The target was a bacterial transcriptional regulator of the ArsR family. The site lay across helices from the early and late parts of its chain, where hydrophobic side chains sat among polar and charged ones.

This was the target's sequence: MNIEGLKTEIQQVSLILKSLSNPKRLTALCAMCEGEKSVGELEGIVGISQSALSQHLAKMREDNLVKTRRDAQTIYYSVSHPHVLDMIEYLSELCARNANSKAASPEA

And this was the starting design, an 86-residue minibinder: MRILLNNESIKLMIILFKILSGYLEMGLFDNPEEFKKFVKEEIEEHGITKEEKKQIIEIAKKVFKILGLEEKSDKFIEVLKEFIEE

Every structure and every change in binding here was computed by a model, and none was measured. Each design was made by swapping residues in the best one so far, which I'll call the template.

We began in the binder's first helix, with methionine in place of Ile14, alanine in place of Ser21 and proline in place of Leu28. For predicted binding, the trio was inconsequential. Met14 kept the target's Ser21 and Pro23 but lost Asn22, and position 28 had no steady partner. Ala21 stayed on the target's Leu17 while giving up hydrogen bonds to Ser14, which suggested those bonds were dispensable.

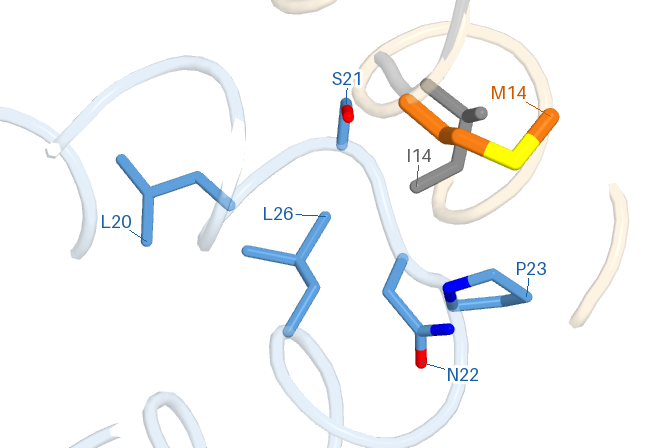
Methionine in place of Ile14 near the target's Ser21, Asn22 and Pro23, with the old side chain gray, the new one orange and target residues blue. Dashes in these pictures mark polar contacts in a single prediction; the text follows the consensus of the predictions, so the two can differ.

A design with glutamate in place of Ile3 and lysine in place of Glu44 was predicted to bind neither more strongly nor more weakly. Loop position 3 let go of the target's Cys33 and Glu34, but the binder's Met1 and Leu4 picked up contacts, perhaps compensating. Position 44, in the second helix, stayed out of the interface.

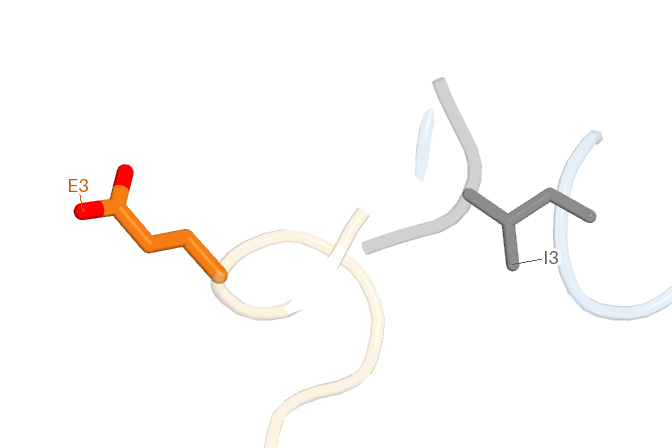
Glutamate in place of Ile3, with the old binder laid onto the new pose and no target residue close enough to draw.

With threonine in place of Leu20, modelled affinity stood level with the template's. Both of these first-helix side chains rested against the target's Leu17, so the smaller one apparently sufficed.

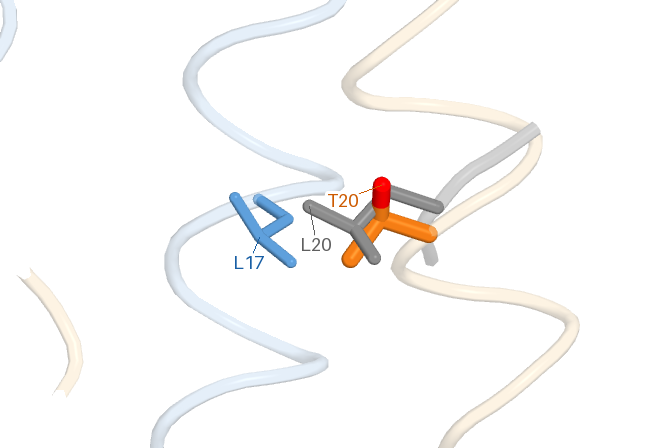
Threonine in place of Leu20, beside the target's Leu17.

Next came methionine in place of Ile3, and tyrosine in place of both Leu20 and Ser21. For predicted binding, this was harmful. The pose shifted: both tyrosines left the target's Leu17 for the area around Ile10, the binder's Phe17 lost the target's Leu20, and Met3 only grazed the surface. The rings may have been too bulky, though no swap was tested alone.

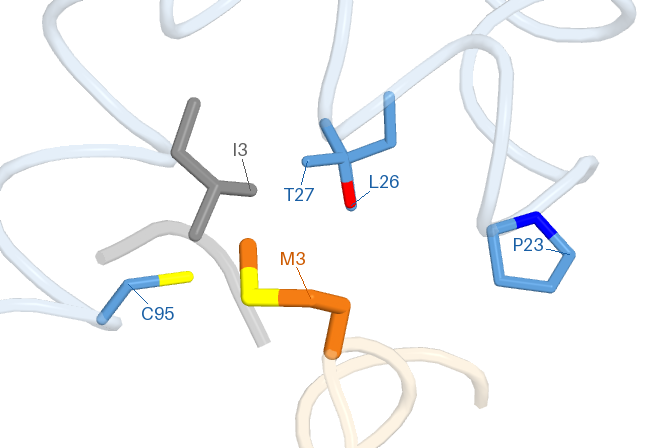
Methionine in place of Ile3 near the target's Pro23 and Thr27, with the old binder laid onto the new pose.

A design with threonine in place of Val63 and leucine in place of Ile66, both in the third helix, came out neither stronger nor weaker in the model. Both residues still met the target's Met87. Leu66 also kept the target's Asp86 and added a backbone hydrogen bond to His83, with no net benefit.

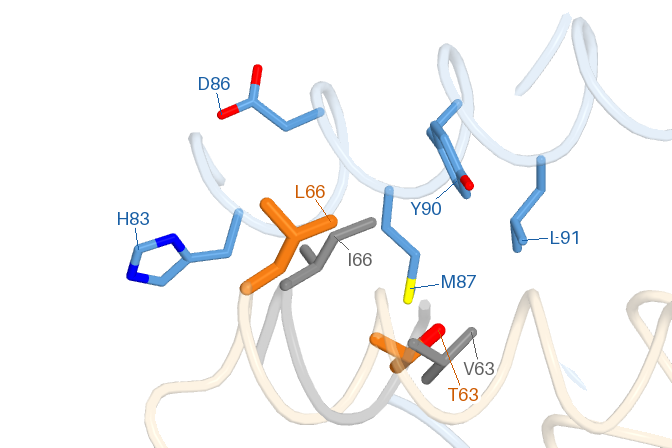
Leucine in place of Ile66 and threonine in place of Val63, near the target's His83, Asp86 and Met87.

With methionine in place of Ile14, alanine in place of Lys18 and aspartate in place of Glu25, predicted affinity fell below the template's. Met14 behaved as before, Ala18 still brushed the target's Ser21, and Asp25 kept the salt bridge to the target's Lys18. The binder's Phe17, however, lost the target's Ser21. Holding that bridge with a shorter side chain might have strained the helix's fit, but the cause wasn't isolated.

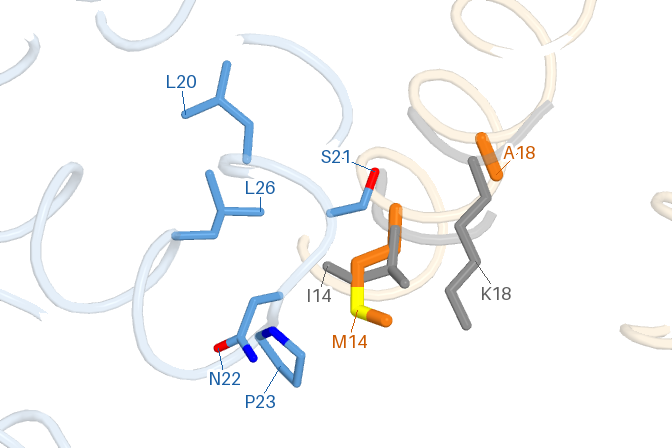
Methionine in place of Ile14 and alanine in place of Lys18, near the target's Ser21 and Pro23.

Asparagine in place of Ile14 was inconsequential for computed binding. It stayed against the target's Ser21 and Pro23 and made a hydrogen bond to that serine's backbone. This partly polar patch seemed to accept either kind of side chain.

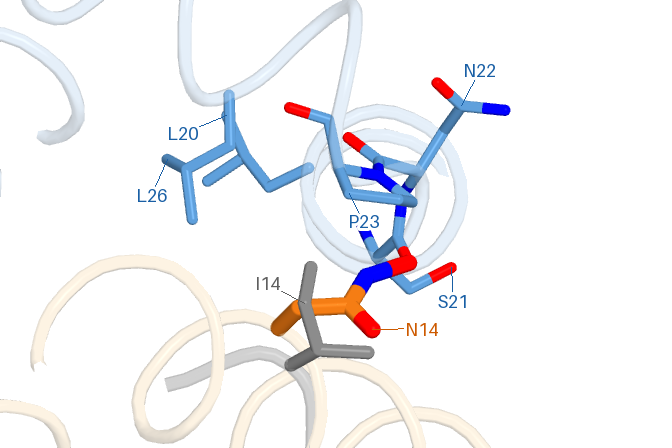
Asparagine in place of Ile14, near the target's Ser21, Asn22 and Pro23.

Another design carried asparagine in place of Ile3, threonine in place of Lys18 and histidine in place of Gln55. It was predicted to be neither the stronger nor the weaker binder. Position 3 again released the target's Cys33 and Glu34, while positions 18 and 55 only skimmed the target before and after.

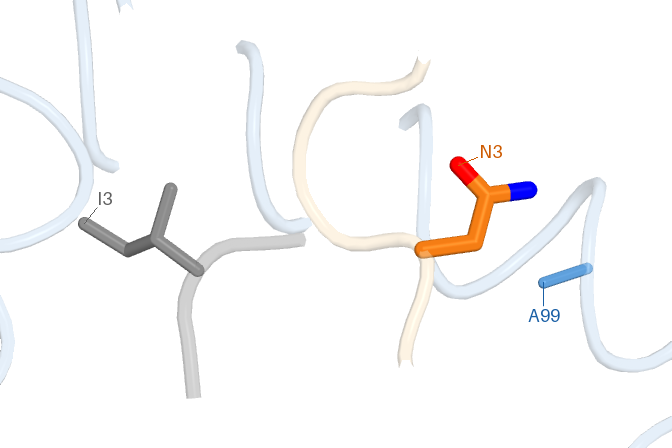
Asparagine in place of Ile3 near the target's Ala99, with the old binder laid onto the new pose.

With tyrosine in place of Met13 and glutamate in place of Val63, expected affinity stood far below the template's. Met13, in the first helix, had nestled against the target's Leu26 and Leu91, and Val63 against its Met87. Now the binder could not be placed with any confidence. A rigid ring, a charge on a hydrophobic surface, or both could have been responsible.

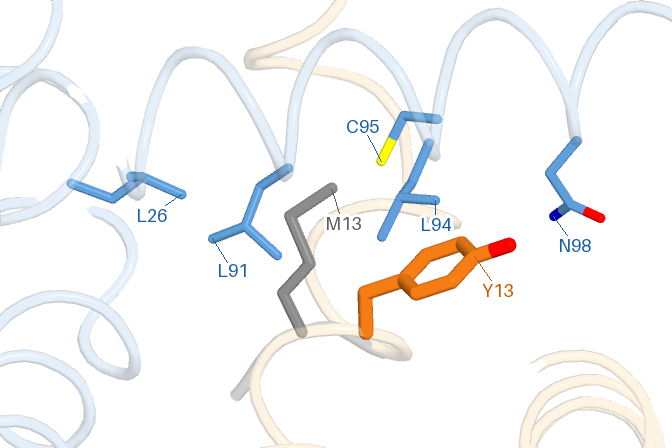
Tyrosine in place of Met13, with the target's Leu26, Leu91 and Leu94.

Proline in place of Arg2, together with leucine in place of Ile14, made no real difference to predicted binding. Loop position 2 still hardly reached the target's Glu34. Leu14, a conservative swap, kept isoleucine's partners and added the target's Leu26.

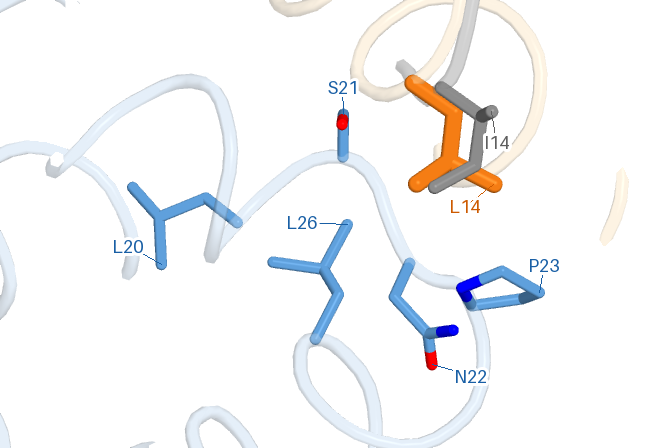
Leucine in place of Ile14, near the target's Ser21, Pro23 and Leu26.

The design with asparagine in place of Gln55 was modelled as neither stronger nor weaker. Either amide, on the third helix, made only glancing contact with the target's Asn98, so there was probably little to lose.

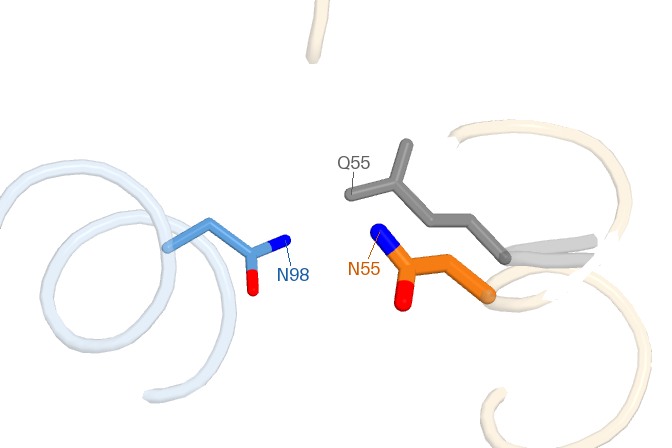
Asparagine in place of Gln55, beside the target's Asn98.

With leucine in place of Gly27 and arginine in place of Lys62, predicted affinity rose above the template's. Where glycine had no steady partner, Leu27 reached from the first helix to the target's Ile3. Arg62, in the third helix, stayed on the target's Tyr90. The pose shifted, bringing the binder's Leu28 onto the target's Ile10 and Gln11. A longer hydrophobic contact was a plausible reason, though neither swap could claim the credit alone. Both went into the new template.

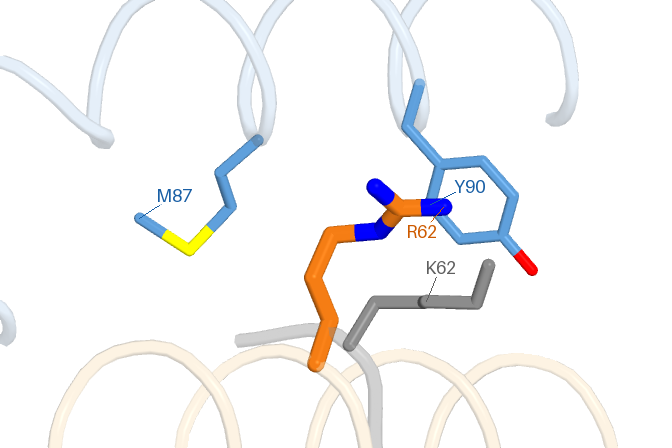
Arginine in place of Lys62 near the target's Met87 and Tyr90, with the old binder laid onto the new pose.

Then came leucine in place of both Ile10 and Glu25, with proline in place of Ile59. For modelled binding, these swaps were harmful. The pose moved, position 10 in the first helix lost the target's Pro23, and Leu25 could not form the salt bridge to its Lys18. Pro59 traded the target's Leu91 for Leu94 and, lacking a backbone amide hydrogen, may have disturbed the third helix. Any of these could have contributed.

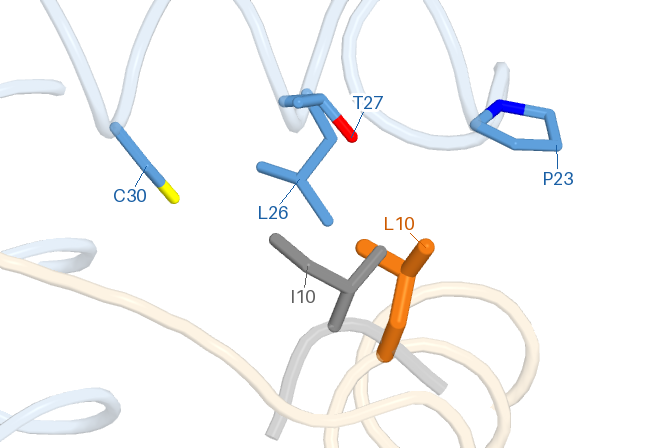
Leucine in place of Ile10, near the target's Pro23 and Leu26.

A design with isoleucine in place of Lys75, in the fourth helix, was predicted to be the weaker binder. Lysine had only brushed the target's Met1, and isoleucine found no steady partner. Contacts elsewhere with the target's Ile3, Cys33 and Leu94 dropped away, but the local contacts didn't explain the result.

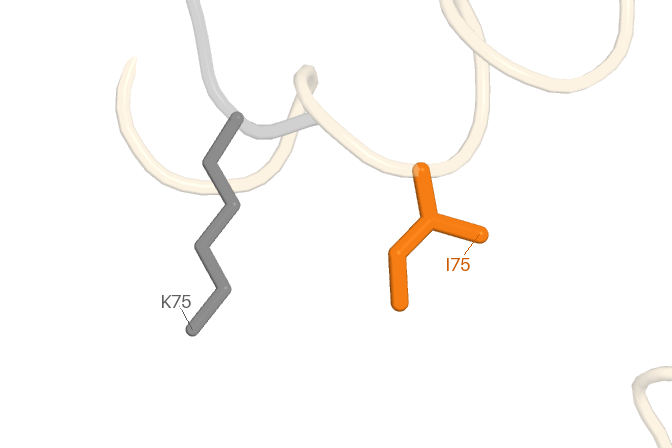
Isoleucine in place of Lys75, with the old binder laid onto the new pose and no target residue close enough to draw.

With methionine in place of Leu24, computed affinity stood above the template's. This first-helix residue kept the target's Ile10, Val13 and Ser14 and now reached Leu17 too. The longer, unbranched side chain probably followed that largely hydrophobic helix face more closely. Met24 was carried forward in the template.

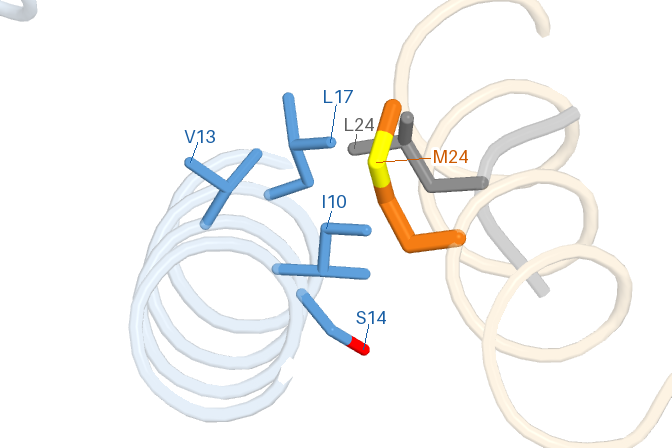
Methionine in place of Leu24, among the target's Ile10, Val13, Ser14 and Leu17.

Phenylalanine in place of Leu67, in the third helix, was inconsequential for predicted binding. The ring kept the target's Val13, His83 and Met87 and added Ile16. There seemed to be room for it, but no reward for filling that room.

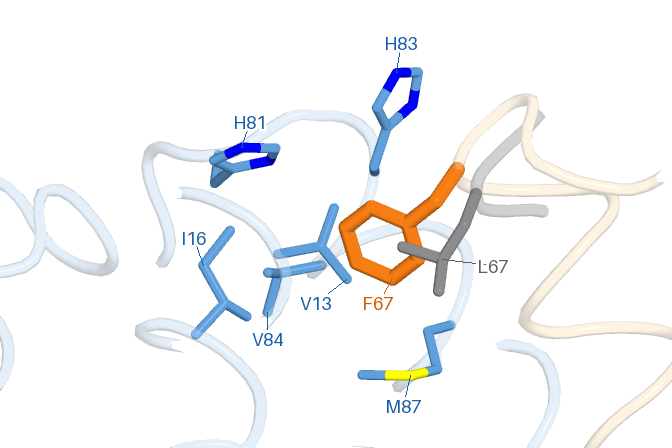
Phenylalanine in place of Leu67, among the target's Val13, Ile16, His83 and Met87.

A design with tyrosine in place of both Ile14 and Lys18, and valine in place of Phe17, was predicted to be a far weaker binder. Phe17 had spanned the target's Leu17, Leu20, Ser21, Leu26 and Leu91, whereas valine reached only Leu17 and Ser21. Tyr14 held only that serine, and Tyr18 had no lasting contact. Losing the ring that bridged those leucines was a likely cause, though the tyrosines may have shared the blame.

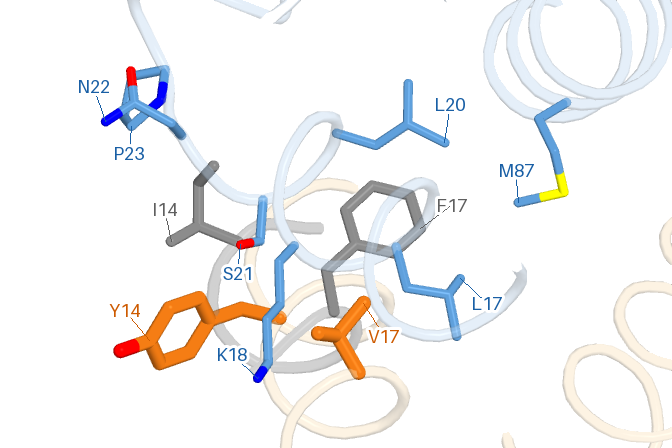
Valine in place of Phe17 and tyrosine in place of Ile14, near the target's Leu17, Leu20, Ser21 and Pro23.

With isoleucine in place of Ser9, in the first helix, expected affinity stayed level with the template's. Serine had scarcely met the target's Cys95, while isoleucine settled against Leu94, Cys95 and Asn98. But the binder's Ile10 and Met13 both lost the target's Leu26, so gains and losses may have cancelled.

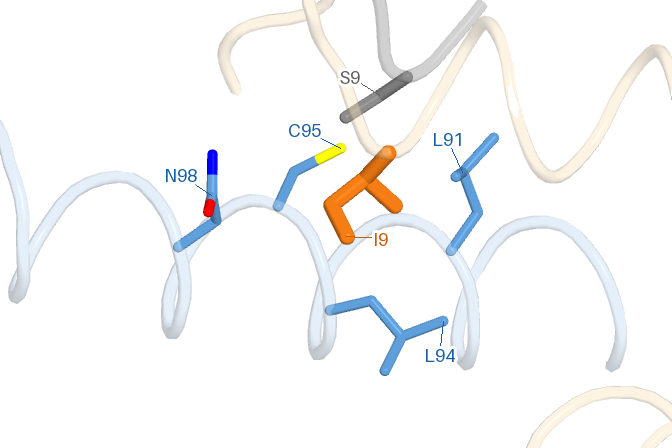
Isoleucine in place of Ser9, near the target's Leu94, Cys95 and Asn98.

Isoleucine in place of Ser9 then returned, with histidine in place of Ile59 and glutamine in place of Glu71. For predicted binding, the combination was beneficial, and all three swaps were kept. Ile9 lay against the target's Leu94 and Asn98. His59 kept that leucine and replaced isoleucine's packing on the target's Tyr90 with a hydrogen bond, while Gln71, in the fourth helix, stayed off the interface. Since Ile9 alone had not helped, the new bond was a reasonable explanation, though His59 was never tested by itself.

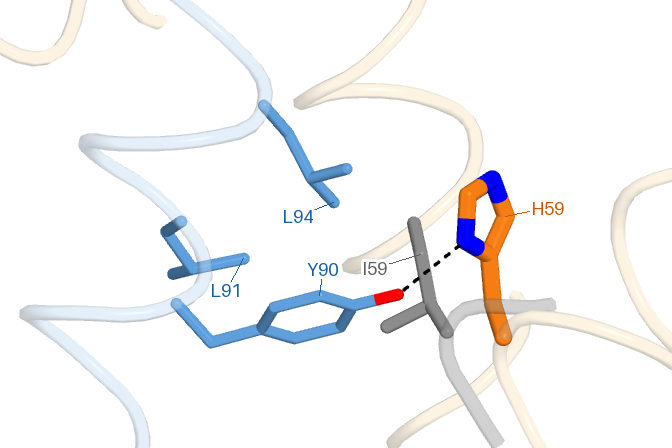
Histidine in place of Ile59, near the target's Tyr90, Leu91 and Leu94.

That design was the best overall, with a confidently modelled interface and predicted binding far better than at the start. It carried Ile9, Met24, Leu27, His59, Arg62 and Gln71.

This was its sequence: MRILLNNEIIKLMIILFKILSGYMEMLLFDNPEEFKKFVKEEIEEHGITKEEKKQIIEHAKRVFKILGLEQKSDKFIEVLKEFIEE

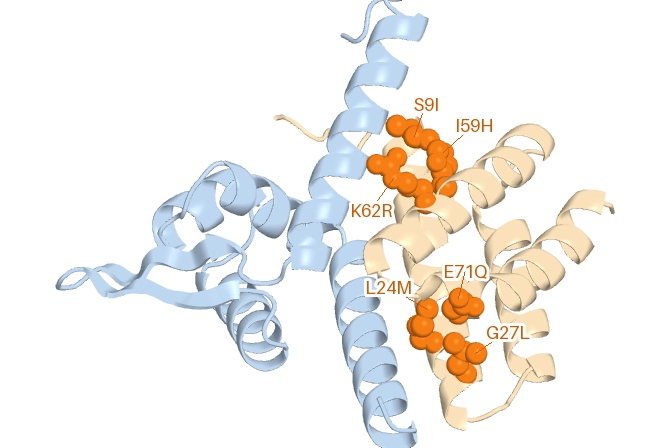
The whole final complex, with the target pale blue, the binder pale orange and the side chains that differ from the start as orange spheres.

So what did this target want from a binder? The predictions favored a broad hydrophobic face built from two helices. On the binder's first helix, that meant Met13 and the aromatic Phe17 against the target's leucines, methionine at 24 reaching the target's Leu17, and leucines at 27 and 28 over its Ile10, with Glu25 alongside pairing with the target's Lys18. On the third helix, they favored uncharged, mostly hydrophobic residues at 63, 66 and 67 around the target's Met87, with histidine at 59 and arginine at 62 beside its Tyr90. Binder positions 3, 14 and 55 tolerated several side chains.

The things to avoid came mostly from combined swaps, so they remained suspects: bulky rings at binder positions 13, 20 and 21, a small residue at 17, a charge at 63, proline at 59, and shortening or removing the acid at 25. Isoleucine in place of Lys75 lowered predicted binding all by itself, a reminder that even a residue at the very edge was not always free to change.